Researcher: This site on a cyclase asks one small binder to satisfy exposed charges, backbone groups and patches of aromatic and aliphatic side chains all at once.

The target is MLDGYEMYDLTQPWSQDTPAWPTYDNPKVWYEKSLDTEKVNGQKIEFMNHTGTHLDGEKHFVAHGRDIEQVGLDELVGDAVVADISDKVGDYDVYTSEMIEDVCDVREGDILFIHTGYQEYAWHTENADPHRYFCKHPGPNAEFAEWCKEMDINYLILDCGSADHPMNTVIRDIRPELAEEAADHLGVDDLDEIFPPEGYQLMHTELFPEGTIHVENAQVPEELLNERVQIGTFPWRFRGGESSVCRCVAFK

The starting minibinder is MTIEEKFEYRLQRAIDNYEDSREGAYDAYYNKGLSDELFEEMLEVADRAFERRYKFLRDFYFN

Here is the predicted structure of the unmutated complex.
Amino acid sequence: MLDGYEMYDLTQPWSQDTPAWPTYDNPKVWYEKSLDTEKVNGQKIEFMNHTGTHLDGEKHFVAHGRDIEQVGLDELVGDAVVADISDKVGDYDVYTSEMIEDVCDVREGDILFIHTGYQEYAWHTENADPHRYFCKHPGPNAEFAEWCKEMDINYLILDCGSADHPMNTVIRDIRPELAEEAADHLGVDDLDEIFPPEGYQLMHTELFPEGTIHVENAQVPEELLNERVQIGTFPWRFRGGESSVCRCVAFK
Amino acid sequence: MTIEEKFEYRLQRAIDNYEDSREGAYDAYYNKGLSDELFEEMLEVADRAFERRYKFLRDFYFN
Repeated sequence: MLDGYEMYDLTQPWSQDTPAWPTYDNPKVWYEKSLDTEKVNGQKIEFMNHTGTHLDGEKHFVAHGRDIEQVGLDELVGDAVVADISDKVGDYDVYTSEMIEDVCDVREGDILFIHTGYQEYAWHTENADPHRYFCKHPGPNAEFAEWCKEMDINYLILDCGSADHPMNTVIRDIRPELAEEAADHLGVDDLDEIFPPEGYQLMHTELFPEGTIHVENAQVPEELLNERVQIGTFPWRFRGGESSVCRCVAFK
Repeated sequence: MTIEEKFEYRLQRAIDNYEDSREGAYDAYYNKGLSDELFEEMLEVADRAFERRYKFLRDFYFN
């Protein structure tokens, strides 16, 4: 334990059970070497790089963006705030900058953890519901992405499957019945009123070119809600990496 | 592809992953000295992971 700090693990467990995004393959884990025969245990892992708690890098959406090795520790570790909006949003809801500012003191240059409450449905919990977790979580609109730029947000951390609203992802195209459900809930005839084609996956396409990347599939303990803390996110130093699994930690 | 064909493709990938996982557990046990406890754990994880993935894929494509 670091002197003068209490550390909080913001990382969901990772295993072969960890669900990948619906259109990706799930992870595989097996022993390549074993103590009884090879005098060491050695595991081989195959997985989509966006499985479990992970940092999306610029290269995920920007052809000449930084790879994960190029994201320095001075960016990955910094002042943070945990915004609890879980009592303001449910399935398909659009969250706004006003909701964030109503619950906590966001400052220019912050790392921003958005707690939607959807970590409750993560695979490792007693209430696990991957369908709801990936396909029905709340998400932002264009106003929110512009607010992130105005505030010079360092990077975002989400407790759900994507930083973008599910209806602003490929899920909308694959599941038109869910798109209809979302449109009815949001009170629009056409989801393009909220998620126009030019804003497709705007938390990736609008923010990554600005250097504002994010962590998906994180979690946060109750005692940190609406608190200012320090957060560190520790991916591999992955040369050429468009993303990386990471250990995400809060220091209070 | 139809939604049924997309589901069948994803399901076949999950079946292949499941078979690979069980095969890897058996190989580790018989050829690499994996303990009885870790072998049983690998089989349990493979079975549970497939059951969970099948349920999720079914829900994603049809629910």

Modeller: All structures and outcomes here are computed, not measured. The binder is two helices joined by a loop. Substitutions always refer to the binder, and I'll mark the target's residues as such. Each trial is compared with the baseline, the best design so far.

Researcher: Up, down or flat: how does p.Ser21Asp+p.Phe60Tyr affect predicted binding?

Modeller: Sharply down. Originally, Ser21 in the first helix hydrogen-bonds to target Gln16, while Phe60 in the second nestles among target Pro22, Cys135, Ile171, Ile174 and Arg175. A hydroxyl may suit that greasy pocket poorly, but the variant has no reliable placement, so its contacts can't explain the drop.

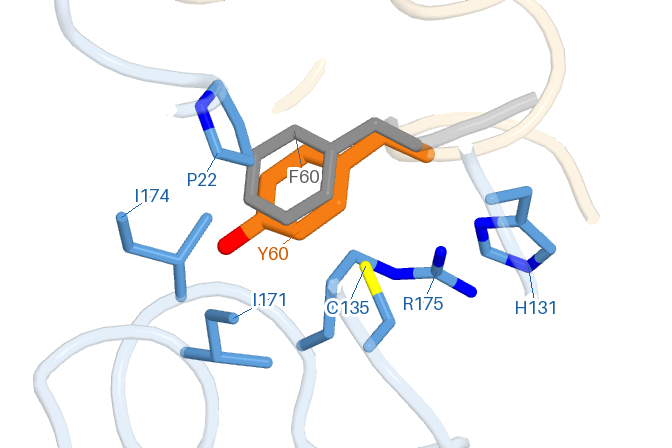
p.Phe60Tyr laid onto the earlier pose near target Pro22, Cys135 and Ile171, with the old side chain gray, the new orange and the target blue. Only one of the repeated predictions is pictured each time, with dashes for its possible hydrogen bonds; the text counts only contacts that most of the models share.

Researcher: Would I regret ordering p.Ser21Gly+p.Phe56Arg?

Modeller: Probably; predicted binding is far worse. Glycine removes the hydroxyl that bonded to target Gln16, and arginine puts a charge where a second-helix ring lay against target Pro22, Pro130, His131 and Phe134. Either could matter, but again the placement is too uncertain to read.

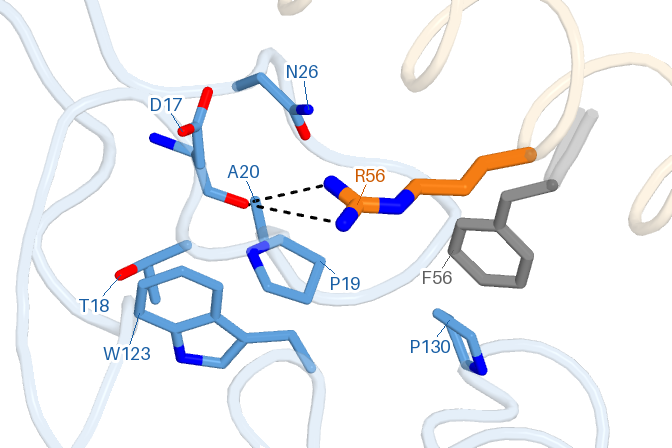
p.Phe56Arg with target Pro19, Ala20 and Pro130.

Researcher: Classify the predicted effect of p.Ser21Val+p.Gly24His on binding.

Modeller: Increased, making this the baseline. Val21 trades the hydrogen bond to target Gln16 for contact with target Lys28. Further along the first helix, Gly24 hardly reached target Trp30, whereas histidine rests against it. Covering that exposed strand plausibly outweighs the polar bonds lost at binder Lys32, though the two substitutions can't be separated.

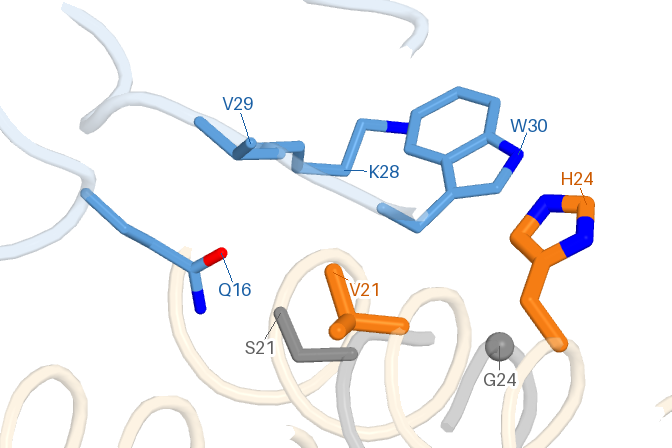
p.Ser21Val+p.Gly24His with target Gln16, Lys28 and Trp30.

Researcher: Does p.Gly33Tyr+p.Phe56Ser send predicted binding up, down or nowhere?

Modeller: Far down. In the loop, Tyr33 improves on glycine's glancing contacts, meeting target Glu38 and bonding through its backbone to target Thr37. But Ser56 only grazes target Pro130, abandoning the rest of the ring's patch. That uncovered surface may contribute, as may losing the flexible loop glycine.

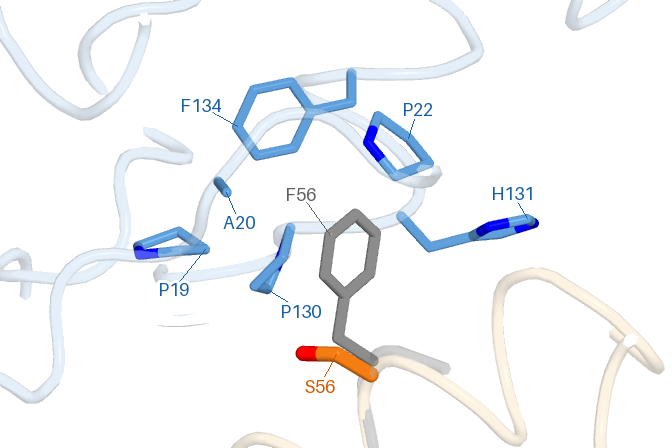
p.Phe56Ser with target Pro22, Pro130, His131 and Phe134.

Researcher: Is p.Ala14Ser+p.Arg48Glu an order I'd regret?

Modeller: Probably; it is expected to bind worse. Ser14, in the first helix, turns a faint contact with target Asn26 into a hydrogen bond. In the second helix, Arg48's salt bridge to target Asp17 disappears, as do neighbouring Ala49's contacts with it. Facing one acid with another is a likely cost.

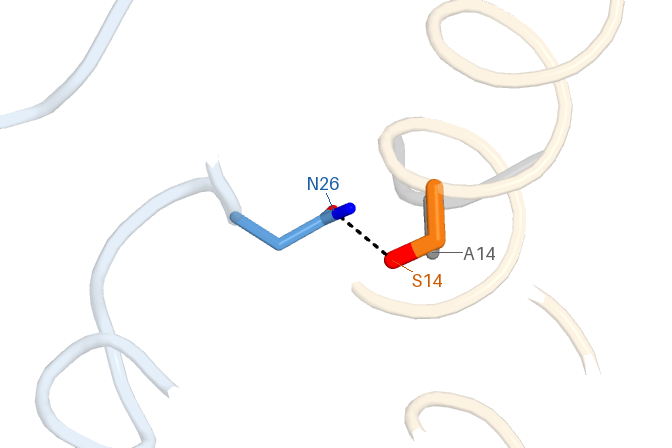
p.Ala14Ser with target Asn26.

Researcher: Is modelled binding increased, decreased or unchanged with p.Val45Ala+p.Phe56Met?

Modeller: Essentially unchanged, so the baseline stays. Ala45, in the second helix, largely withdraws from target Gln16, which valine touched. Met56 loses target His131 but still covers target Pro19, Pro22, Pro130 and Phe134. A flexible, nonpolar chain apparently can stand in for this ring.

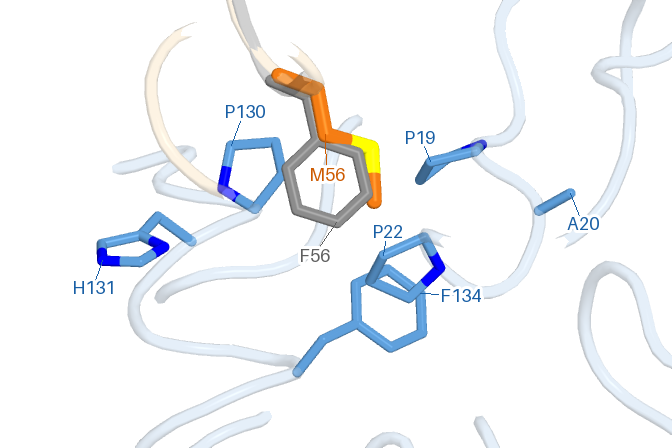
p.Phe56Met with target Pro19, Pro22, Pro130 and Phe134.

Researcher: Up, down or flat for p.Met42Asn+p.Arg52Leu?

Modeller: Up in the prediction, and both are carried forward. Both lie in the second helix. Asn42 keeps methionine's contacts with target Trp30 and Tyr31 and adds a hydrogen bond to the latter's backbone. Leu52 still touches target Asp17 but surrenders arginine's salt bridge. An amide suits an exposed strand edge, and binder Arg48 still pairs with that acid, which may make the exchange affordable.

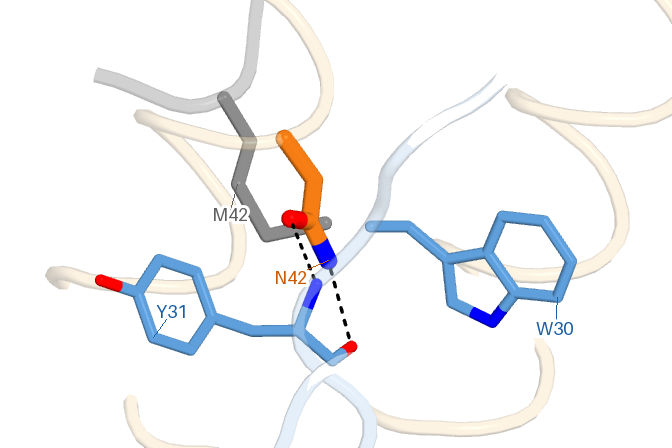
p.Met42Asn with target Trp30 and Tyr31.

Researcher: Would ordering p.Phe56Ile+p.Phe60Val be a cause for regret?

Modeller: Probably; computed binding falls steeply. Ile56 retains only target Pro19 and Pro130. Val60's side chain reaches target Pro22 but no longer Cys135, Ile171 or Ile174. Binder Arg53 also loses bonds to the target backbone. Being hydrophobic seems insufficient: these shorter, branched side chains leave much of the surface bare.

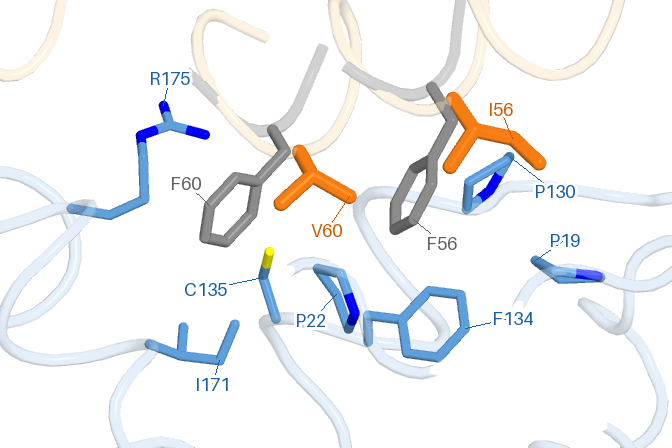
p.Phe56Ile+p.Phe60Val with target Pro22, Pro130, Phe134 and Ile171.

Researcher: How would you classify p.Arg13Gln+p.Phe60Asn?

Modeller: Greatly decreased predicted binding. Gln13, in the first helix, scarcely meets target Asp25, with which arginine formed a salt bridge, and binder Arg10 loses its bridge there too. Asn60 hydrogen-bonds to target His131 but vacates the hydrophobic pocket. Charge pairing and burial vanish together, so either could dominate.

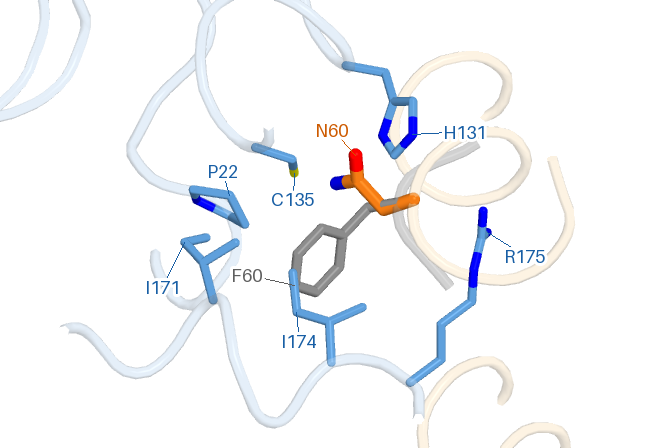
p.Phe60Asn with target Pro22, His131, Cys135 and Ile171.

Researcher: Which way does p.Ala14Ser+p.Asp59His move binding: up, down or flat?

Modeller: Down, by prediction. His59, late in the second helix, keeps aspartate's contact with target His131 and adds a hydrogen bond. This time Ser14 finds no lasting partner, while binder Asn17 loses a bond to target Asn26 and binder Val21 leaves target Trp30. Ser14 appears in another weakened variant too, which casts suspicion without isolating it.

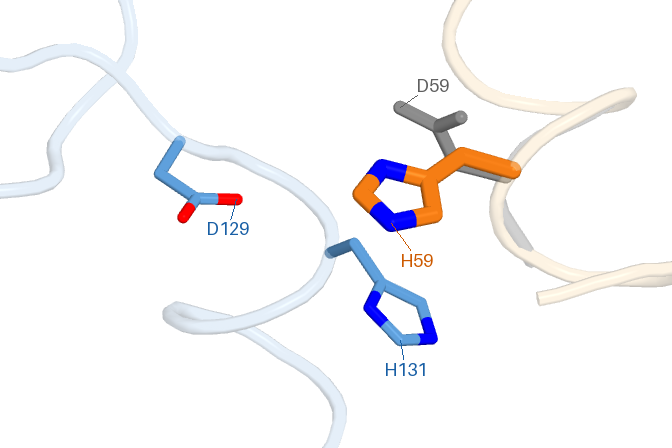
p.Asp59His with target Asp129 and His131.

Researcher: Would I be sorry to have ordered p.Arg10Trp+p.Arg53Lys?

Modeller: Not really; predicted binding is about the same, and neither is kept. In the first helix, Trp10 lies against target Thr23 and Tyr24, giving up arginine's hydrogen bond and its bridge to target Asp25. In the second, Arg53 bonded to the backbone of target Ala20, Trp21, Pro22 and Tyr24; lysine keeps only the Tyr24 bond. Tryptophan's surface might compensate, or those bonds may be worth less than they look.

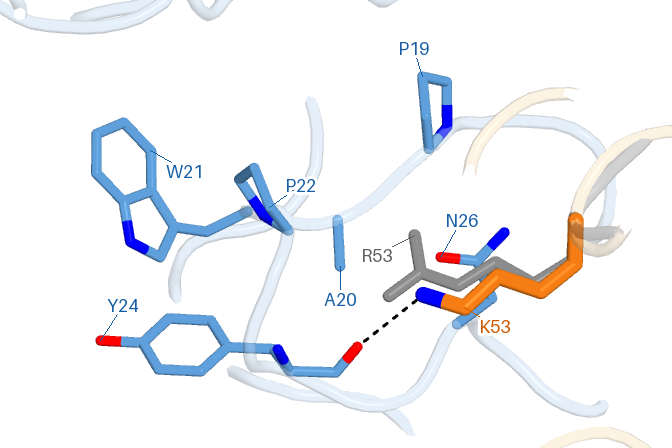
p.Arg53Lys with target Ala20, Trp21, Pro22 and Tyr24.

Researcher: Classify p.Arg10Gln+p.Val45Asp+p.Phe56Gln as increased, decreased or unchanged.

Modeller: Increased predicted binding, so all three enter the baseline. Gln10 merely brushes target Thr23, dropping arginine's polar bonds. Asp45 keeps valine's contact with target Gln16 and adds a hydrogen bond. Gln56 exchanges the ring's broad contact for a hydrogen bond to the backbone of target Ala20, which binder Arg53 releases. Well-placed polar groups may repay the lost surface, although no single substitution can claim the gain.

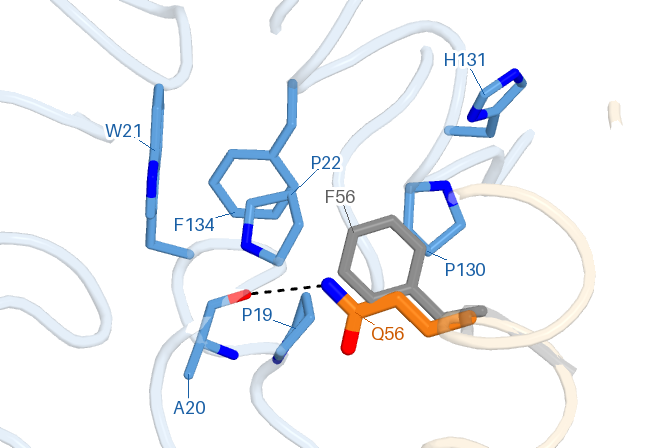
p.Phe56Gln with target Ala20, Pro22, Pro130 and Phe134.

Researcher: Is predicted binding up, down or flat with p.Asp20Asn+p.Asp59Glu?

Modeller: Flat; the baseline stands. In the first helix, Asn20 replaces a salt bridge to target Lys28 with a hydrogen bond, while relieving a like-charge approach to target Glu46. Glu59 still touches target His131 but brings its charge near target Asp129. These small gains and costs may cancel.

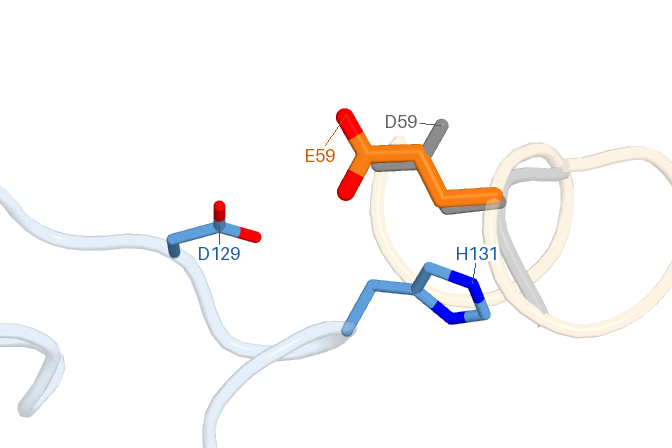
p.Asp59Glu with target Asp129 and His131.

Researcher: Might I regret ordering p.Arg13Tyr+p.Leu34Phe?

Modeller: Probably; modelled binding worsens. Tyr13 touches target Asp25 but cannot replace arginine's salt bridge. In the loop, Phe34 keeps leucine's contacts with target Tyr31, Lys33 and Ser34 but loses target Glu32, and binder Gly33's bond to target Thr37 goes. Both the missing charge and a shifted loop are plausible causes.

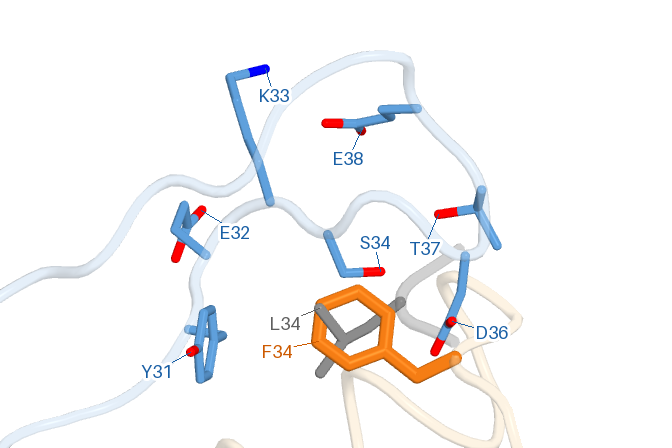
p.Leu34Phe with target Tyr31, Glu32, Lys33 and Ser34.

Researcher: What class does p.Phe60Trp+p.Asn63His fall into?

Modeller: Decreased predicted binding. Trp60 gains target Trp21 and Phe134 but leaves target Ile171 and Ile174. At the binder's tip, His63 keeps asparagine's contacts and adds a hydrogen bond to target His131. The larger ring at 60 seems to settle differently instead of filling the same pocket better.

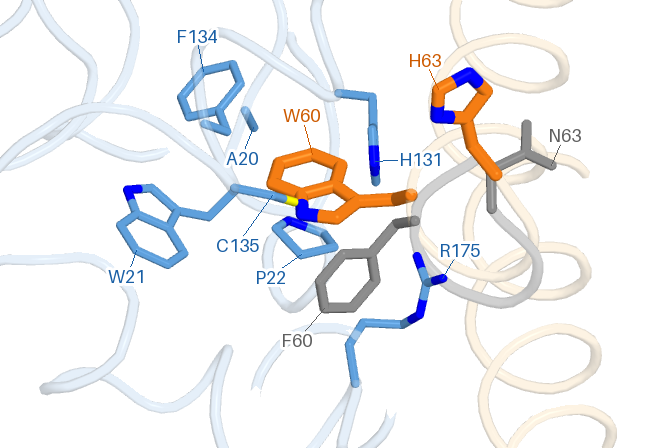
p.Phe60Trp+p.Asn63His with target Trp21, His131, Phe134 and Arg175.

Researcher: And p.Phe60Tyr+p.Tyr61Phe: up, down or flat?

Modeller: Predicted binding goes down. Phe61 touches target Ile174 just as tyrosine did. Tyr60 leaves target Cys135, Ile171 and Ile174 for Pro130, His131 and Phe134, and bonds to the backbone of target Ala20, which binder Gln56 loses. Its hydroxyl may draw the ring out of the pocket in search of a partner.

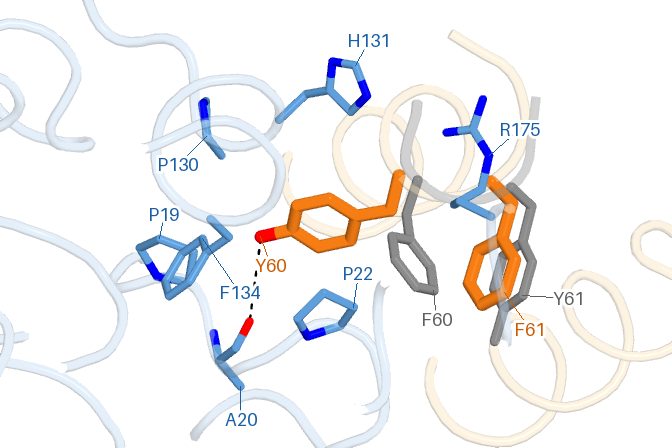
p.Phe60Tyr+p.Tyr61Phe with target Ala20, Pro22, Pro130 and Phe134.

Researcher: Which design comes out best overall?

Modeller: The one carrying p.Arg10Gln+p.Ser21Val+p.Gly24His+p.Met42Asn+p.Val45Asp+p.Arg52Leu+p.Phe56Gln. It is predicted to bind far better than the start, with a confidently modelled interface.

Its sequence is MTIEEKFEYQLQRAIDNYEDVREHAYDAYYNKGLSDELFEENLEDADRAFELRYKQLRDFYFN

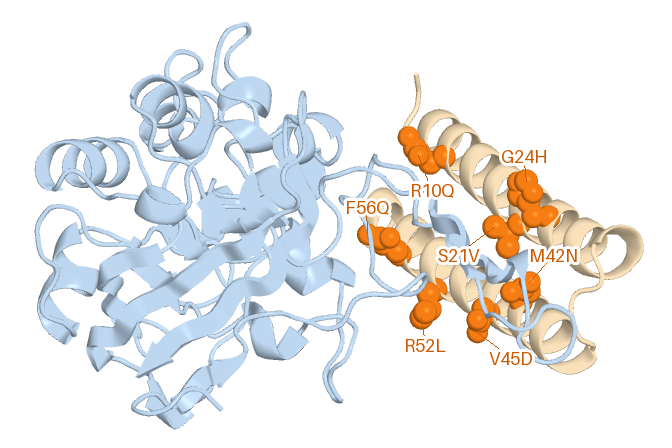
The final complex, with the target pale blue, the binder pale orange and side chains that differ from the start as orange spheres.

Researcher: So what does this target want from a binder?

Modeller: The predictions favor phenylalanine at binder position 60, among target Pro22, Cys135, Ile171 and Ile174. Every variant with a smaller, larger or more polar residue there fares worse, though each carries another substitution. They also favor keeping Arg13 and Arg48 opposite target Asp25 and Asp17, while the arginines at 10 and 52 appear dispensable.

Along the target strand from Lys28 to Tyr31, they favor cover from Val21 and His24 and an amide at 42 that reaches the backbone, with Leu34 retained in the loop. Asp45 supplies a hydrogen bond to target Gln16. Position 56 accepts phenylalanine or methionine covering the nonpolar patch, or glutamine bonding to the target backbone; variants with serine, isoleucine or arginine there do badly.

On this evidence, avoid an acid at 48, be wary of serine at 14, and don't trade away the fit at 60 for an extra hydrogen bond.